# A minibinder for a Rhodococcus anti-anti-sigma factor

Our target was an anti-anti-sigma factor from Rhodococcus.

Target sequence: MVLGVRGDIDLFSAPVFHEYVCTQISPEGQFILDMSKVDFIGTAGLSVLDSVHASNLRDGRHWAMVCGRPLYRLLRAAGQESSYPCFPSVDSALGAWHGRTA

Starting binder: SELFERKYKESAKILEKLLRKFGVKNENIIEYLKDQLRYLVGKVVFEGESDERFAAQMYGAISDLTNISSERIKEIINEILKVLN

The two are predicted to dock like this:
């Protein structure tokens, strides 16, 4: 499942972004959060991603992100490049799942 | 546009100068903040975004990634707003 996000994620829109991701995630399964079309992401958006990541770890849910330039730059600035399952494209994230079928 | 590029370049010079003056050494933080500044200046120039919304977004970005005091962050933003207006 690929879940696309667009536009700005700032202090004002971060709660809407959080609810969107939470209502779209299947209780069972794998998903890719595609943020390559996000134009602005501030630290409020990073807090949401942290909450989503923690929830996925608790539930044993496999997920990946596709990061655009704003998110990539934010992660570098925060020293958190390796804290999330971040990929340059949907295709590369899908390729990483290739060996996951039993 | 030529107006946008002039306003961004002037604003970015102010931002970088004051960030370094106030002790920011991490180039990744400066690069991120300059990129966000470029986007936010575009919203002011092309979309008529308010000074209050611009200031709130810039304050959040600087405050969460640096140890700069609130008063000094407000100083940075006010100097940039003088360029934008």
């Amino acid at each position: 499942m690929v879940l696309g996000v667009r536009g700005d994620i700032d202090l004002f829109s971060a709660p809407v972004f959080h609810e969107y991701v939470c209502t779209q995630i299947s209780p069972e399964g794998q998903f890719i959060l595609d943020m390559s079309k996000v134009d602005f992401i501030g630290t409020a958006g990073l807090s949401v991603l942290d909450s989503v990541h923690a929830s996925n770890l608790r539930d044993g849910r496999h997920w990946a992100m596709v990061c655009g330039r704003p998110l990539y730059r934010l992660l570098r600035a925060a020293g958190q490049e390796s804290s999330y399952p971040c990929f340059p494209s949907v295709d590369s994230a899908l390729g990483a799942w290739h060996g996951r079928t039993a | 546009s030529e107006l946008f590029e002039r306003k961004y370049k002037e604003s970015a010079k102010i931002l970088e100068k004051l960030l370094r003056k106030f002790g920011v050494k991490n180039e990744n933080i400066i690069e991120y903040l300059k990129d966000q500044l470029r986007y936010l200046v575009g919203k002011v120039v092309f979309e008529g975004e308010s000074d209050e919304r611009f200031a709130a977004q810039m304050y959040g970005a600087i405050s969460d990634l640096t140890n700069i005091s609130s008063e000094r962050i407000k100083e940075i933003i006010n100097e940039i707003l003088k360029v934008l207006n």

Every structure here was predicted, and every verdict on binding was computed from those models rather than measured.

## The contacts along helices 2 and 3

The first mutant combined L40F and R53Y, and the predicted result was a large loss of binding. Binder Leu40 had rested against target Phe40, while binder Arg53 had formed a salt bridge with target Asp10 and leaned on Phe12. With two new aromatic rings, the binder could not be placed reliably. Either crowding or the missing charge might have been responsible.

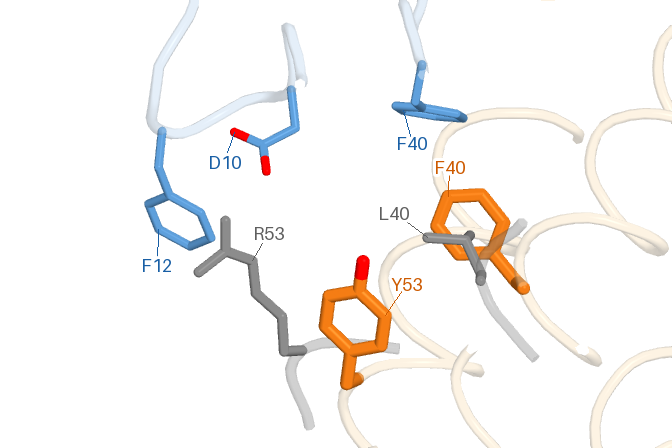
R53Y and L40F beside target Asp10, Phe12 and Phe40, with old side chains gray, new ones orange and target residues blue. These views use one predicted model apiece and draw its polar contacts as dashes; some don't hold up in repeat predictions, and the text doesn't count them.

N28W against the starting design gave a wide predicted advantage to the starting design. Asn28, on binder helix 2, had hydrogen-bonded to target Arg76. Tryptophan left no dependable binding pose, perhaps because its bulky ring has no oxygen to accept that bond.

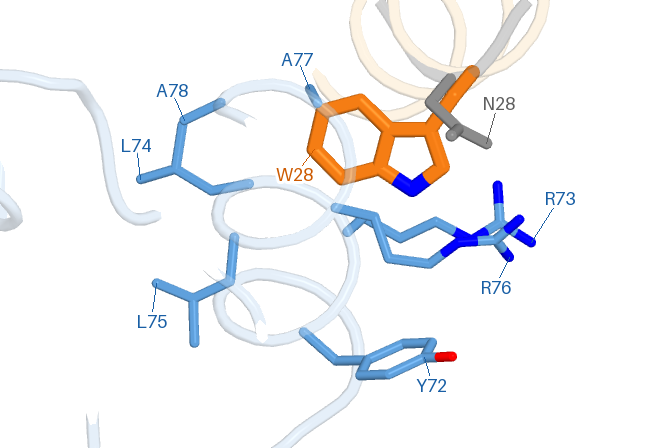
N28W laid onto the earlier pose, near target Tyr72 through Ala78.

With Y32L and Q36M, modelled engagement faded sharply. Binder Tyr32 and Gln36 had both hydrogen-bonded to the backbone of target Ile41, and the tyrosine had also covered target Arg73, Leu74 and Ala77. The hydrophobic replacements removed both polar groups, which may explain why the pose became uncertain.

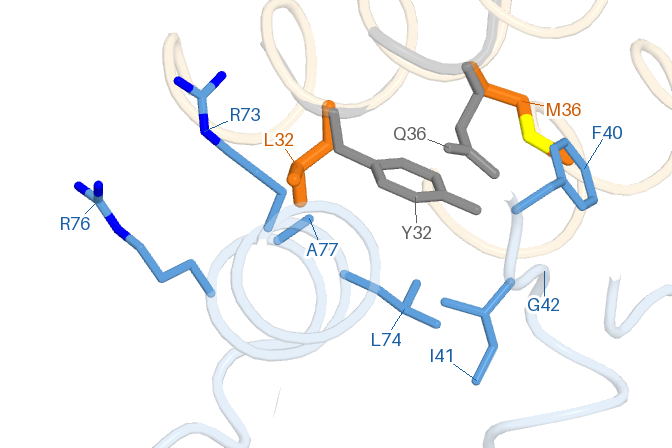
Y32L and Q36M laid onto the earlier pose, near target Phe40, Ile41, Arg73, Leu74 and Ala77.

When I29V and G60S were made, the binder was predicted to bind better. Val29 kept isoleucine's contact with target Ala77. On helix 3, Ser60 grazed target Leu11 and Thr43, where glycine had made no lasting contact. Binder Gln57 gained contact with target Phe12 and a hydrogen bond to the Leu11 backbone, although helix 2 lost some contacts, including a salt bridge to target Arg69. Neither substitution could be credited alone, and both went forward in the best design so far.

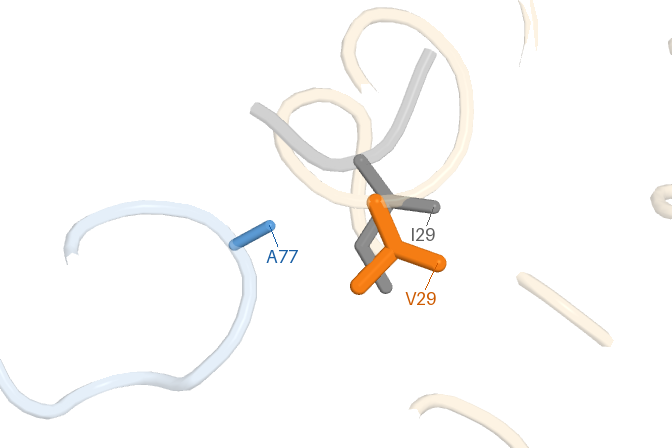
I29V beside target Ala77.

Y32G raised a flag for a possible large loss of computed affinity. The binder gave up the hydrogen bond to target Ile41 and the ring against Leu74 and Ala77, and no convincing pose remained. Glycine probably left a hollow, and may also have loosened the helix.

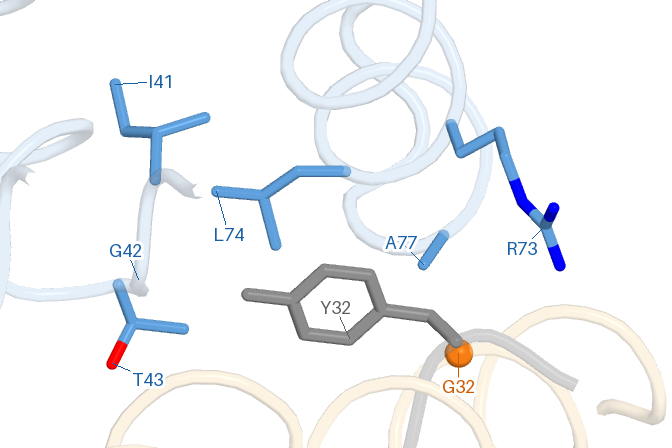
Y32G among target Ile41, Gly42, Thr43, Arg73, Leu74 and Ala77.

Once the binder took on R53Q, the predicted result was far weaker binding. Its Arg53 had lain against target Phe12, whereas glutamine held no steady contact. Arginine's reach and positive charge likely suited that aromatic ring better.

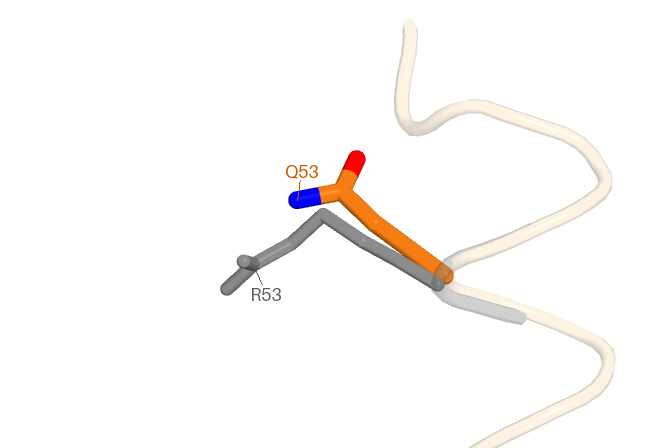
R53Q with the old binder laid onto the new pose and no target residue close enough to draw.

Y32K with D64I, set against the best design so far, lost heavily in the prediction. Binder Tyr32 had spanned target Ile41, Leu74 and Ala77, and binder Asp64 had hydrogen-bonded to target Thr43. The mutant found no trustworthy pose. Putting charge on an oily patch and removing a hydroxyl's polar partner were both plausible causes.

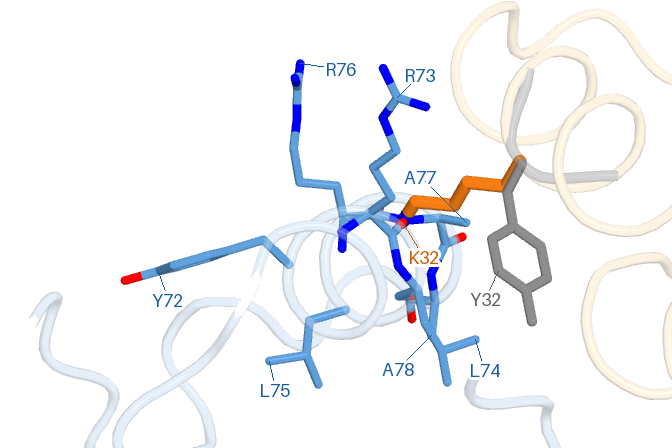
Y32K laid onto the earlier pose, near target Tyr72 through Ala78.

The Q57N mutant's modelled engagement faded. Binder Asn57 kept the hydrogen bond to the target's Leu11 backbone and still touched Asp10 and Phe12, but it no longer nestled against Leu11. Being one carbon shorter apparently cost more than a new contact between binder Ala56 and target Phe12 repaid.

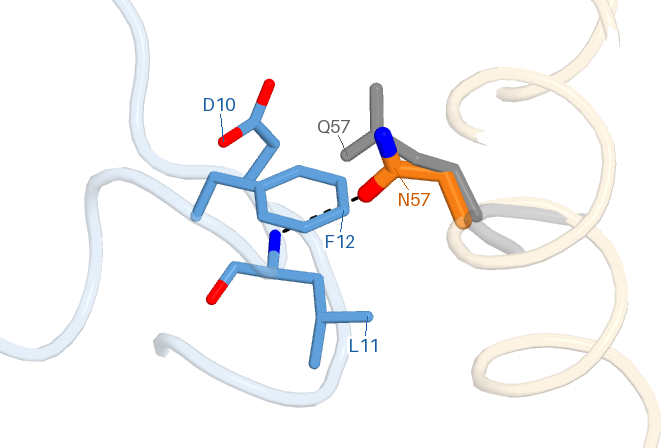
Q57N beside target Asp10, Leu11 and Phe12.

## The target's arginines and the loop around its Asp10

When N28D was made, the binder was expected to bind better. Its hydrogen bond to target Arg76 became a salt bridge, while binder Tyr39 shifted from target Asp8 toward Asp10. Unlike tryptophan, aspartate preserved asparagine's size and added a complementary charge, the likely source of the gain. Asp28 joined the best design so far.

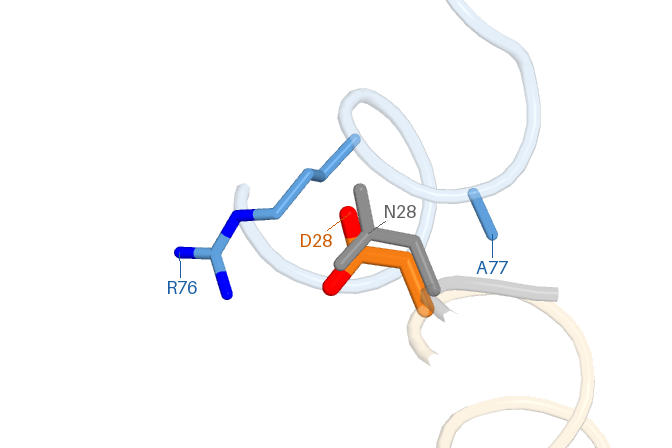
N28D beside target Arg76 and Ala77.

Q36R drew a warning of a possible steep drop in predicted affinity. Binder Gln36 had sat against target Phe40, but arginine only brushed Asp10, Phe40 and Gly42, and binder Tyr39 moved back from target Asp10 toward Asp8. The longer side chain seemed to fit poorly, even with an acid nearby.

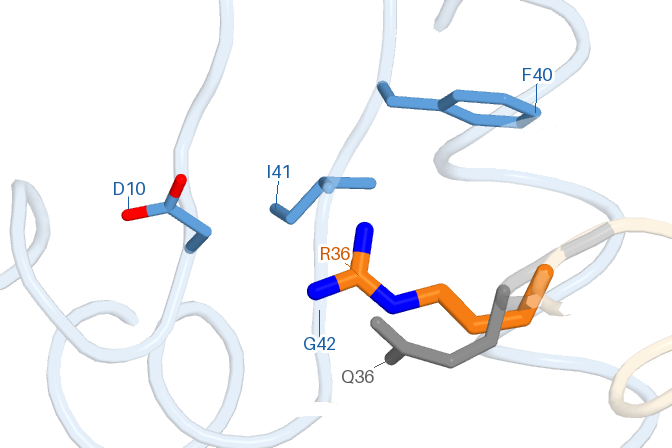
Q36R among target Asp10, Phe40, Ile41 and Gly42.

Taking on R53K and Q57Y resulted in a large predicted loss. Binder Lys53 still met target Phe12. Binder Tyr57 still touched target Asp10, Leu11 and Phe12, but hydrogen-bonded to Asp10 instead of the Leu11 backbone, and binder Tyr39 let go of Asp10. These exchanges may have mattered, though the contacts did not clearly explain so large a fall.

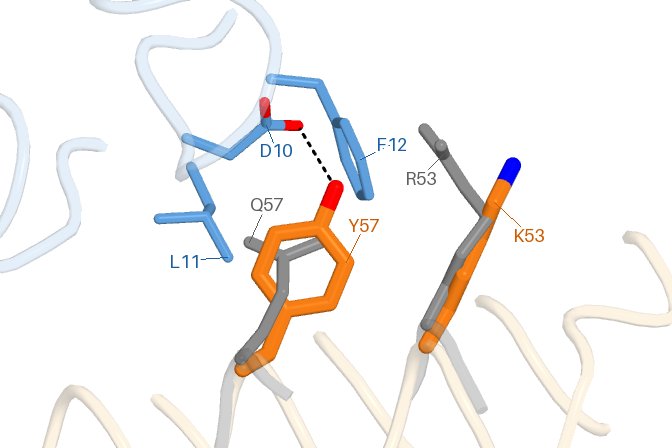
Q57Y and R53K beside target Asp10, Leu11 and Phe12.

E31D with D35S, against the best design so far, was a computed tie. Binder position 35 gave up its salt bridge to target Arg73 while staying in contact, and position 31, previously just grazing that arginine, formed one instead. One acid apparently stood in for the other. Neither substitution was kept.

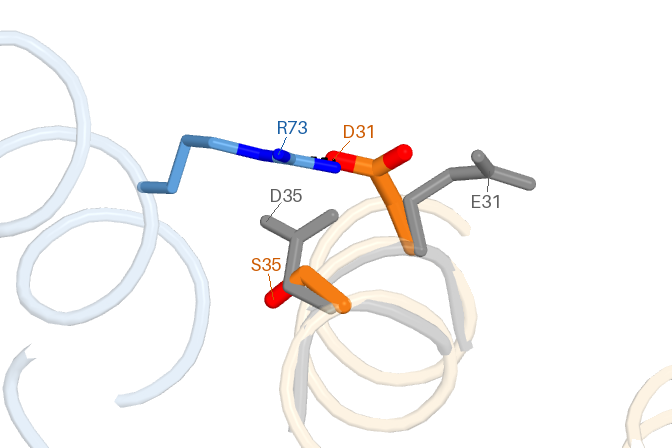
D35S and E31D around target Arg73.

With D35A and S60N, predicted engagement remained about steady. Binder Ala35 touched target Arg73 without the salt bridge, while binder Asn60 turned serine's glancing contacts into packing against target Leu11 and a hydrogen bond to Thr43. The effects may have cancelled, or both may have been small. This pair was also left behind.

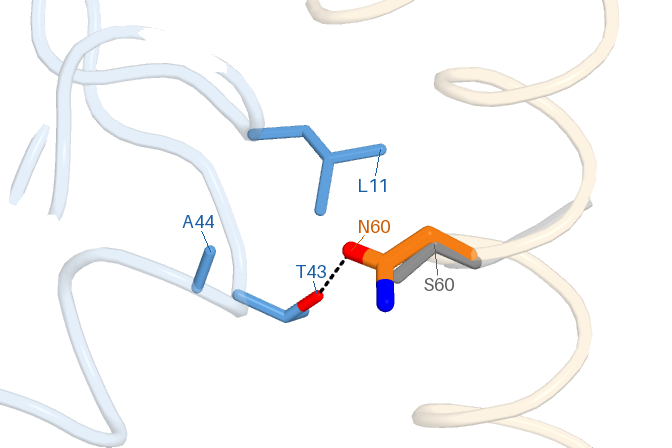
S60N beside target Leu11, Thr43 and Ala44.

## Around the target's Thr43

When L65Q was made, the binder was predicted to bind far worse. Leu65, on helix 3, had fitted against target Thr43, Ala77 and Ala78, while glutamine kept only Thr43. Alanine's methyl groups offer an amide no hydrogen bonds, so this patch probably needed a hydrophobic partner.

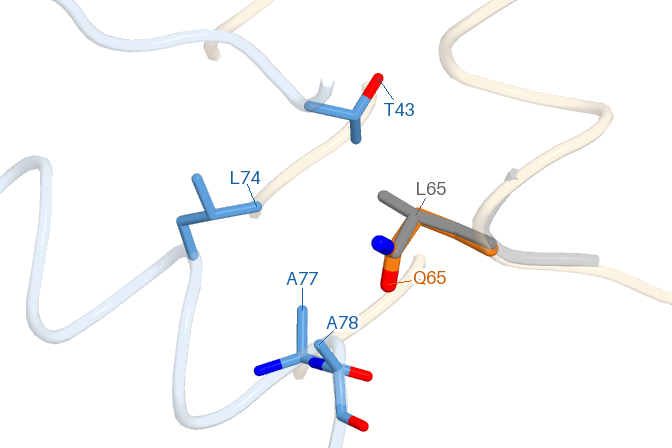
L65Q among target Thr43, Leu74, Ala77 and Ala78.

Y39R with L65F was flagged for a possible major loss of modelled affinity. Binder Tyr39 had contacted target Asp8, Asp10 and Phe40, hydrogen-bonding to Asp10, and binder Leu65 had covered the alanine patch. No reliable pose emerged. Losing the tyrosine ring or forcing phenylalanine into leucine's space could each have contributed.

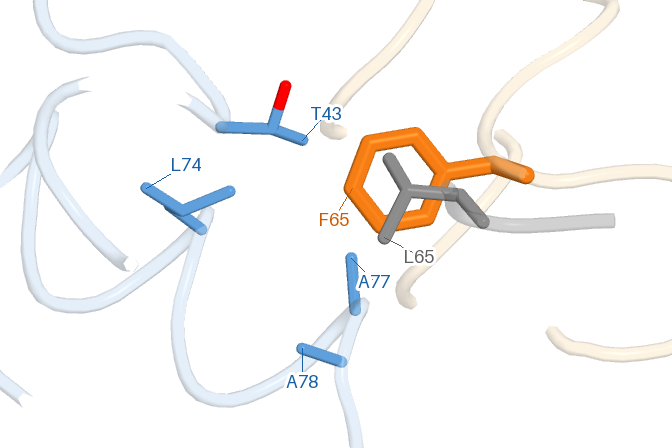
L65F among target Thr43, Leu74, Ala77 and Ala78.

When the binder took on A61E, the predicted result was an improvement. Its Ala61 had scarcely reached target Thr43, whereas glutamate lay against Gly42 and hydrogen-bonded to the Thr43 backbone. A backbone NH is a natural partner for a carboxylate, which plausibly explained the gain. Binder Gln36 also recovered its bond to the backbone of target Ile41. Glu61 was carried forward.

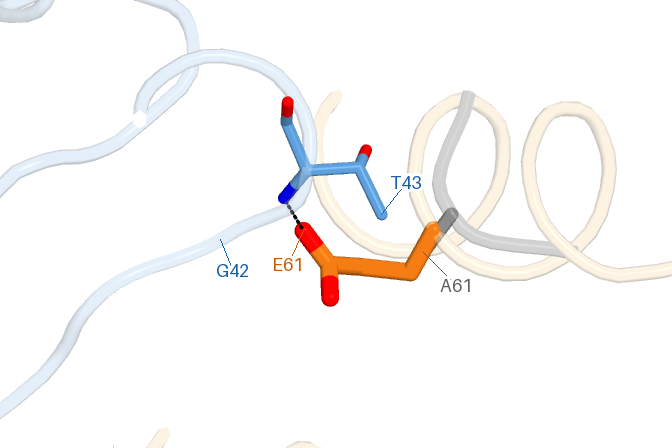
A61E beside target Gly42 and Thr43.

E61L against the best design so far left a large predicted advantage with glutamate. Leucine touched target Gly42 and Thr43 but could not make the backbone hydrogen bond, and binder Lys43 lost its salt bridge to target Asp8. Filling the space was apparently no substitute for the polar contact.

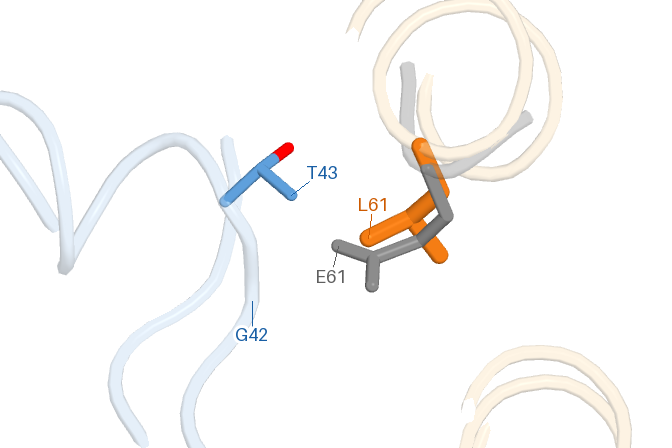
E61L beside target Gly42 and Thr43.

## The interface as a whole

The best design overall carried N28D, I29V, G60S and A61E. Its interface was modelled with confidence, and its predicted binding was far better than at the start.

Final binder: SELFERKYKESAKILEKLLRKFGVKNEDVIEYLKDQLRYLVGKVVFEGESDERFAAQMYSEISDLTNISSERIKEIINEILKVLN

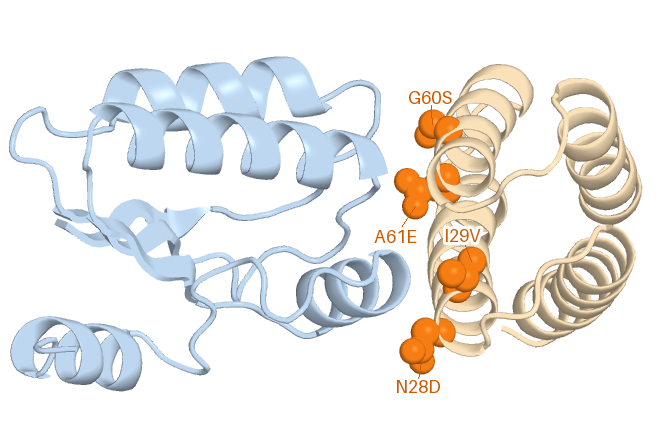
The final complex, with the target pale blue, the binder pale orange and the side chains changed from the start as orange spheres.

So what did this target want from a binder? On helix 2, the predictions favored a small acid at 28 facing target Arg76, tyrosine at 32 over target Leu74 and Ala77, and glutamine at 36 beside target Phe40 and Ile41. Positions 31 and 35, near target Arg73, appeared more forgiving.

On helix 3, they favored arginine at 53 against target Phe12, glutamine at 57 reaching target Leu11, glutamate at 61 for the target's Thr43 backbone, and leucine at 65 on the alanine patch. Binder Val29 and Ser60 were favored as a pair. Binder Tyr39, Leu40, Lys43 and Asp64 also made contacts, but none was tested alone.

The predictions argued against adding bulk at 28 or 36, removing the ring at 32, shortening 53 or 57, making 65 polar, and trading a hydrogen bond to the target's backbone for hydrophobic contact alone.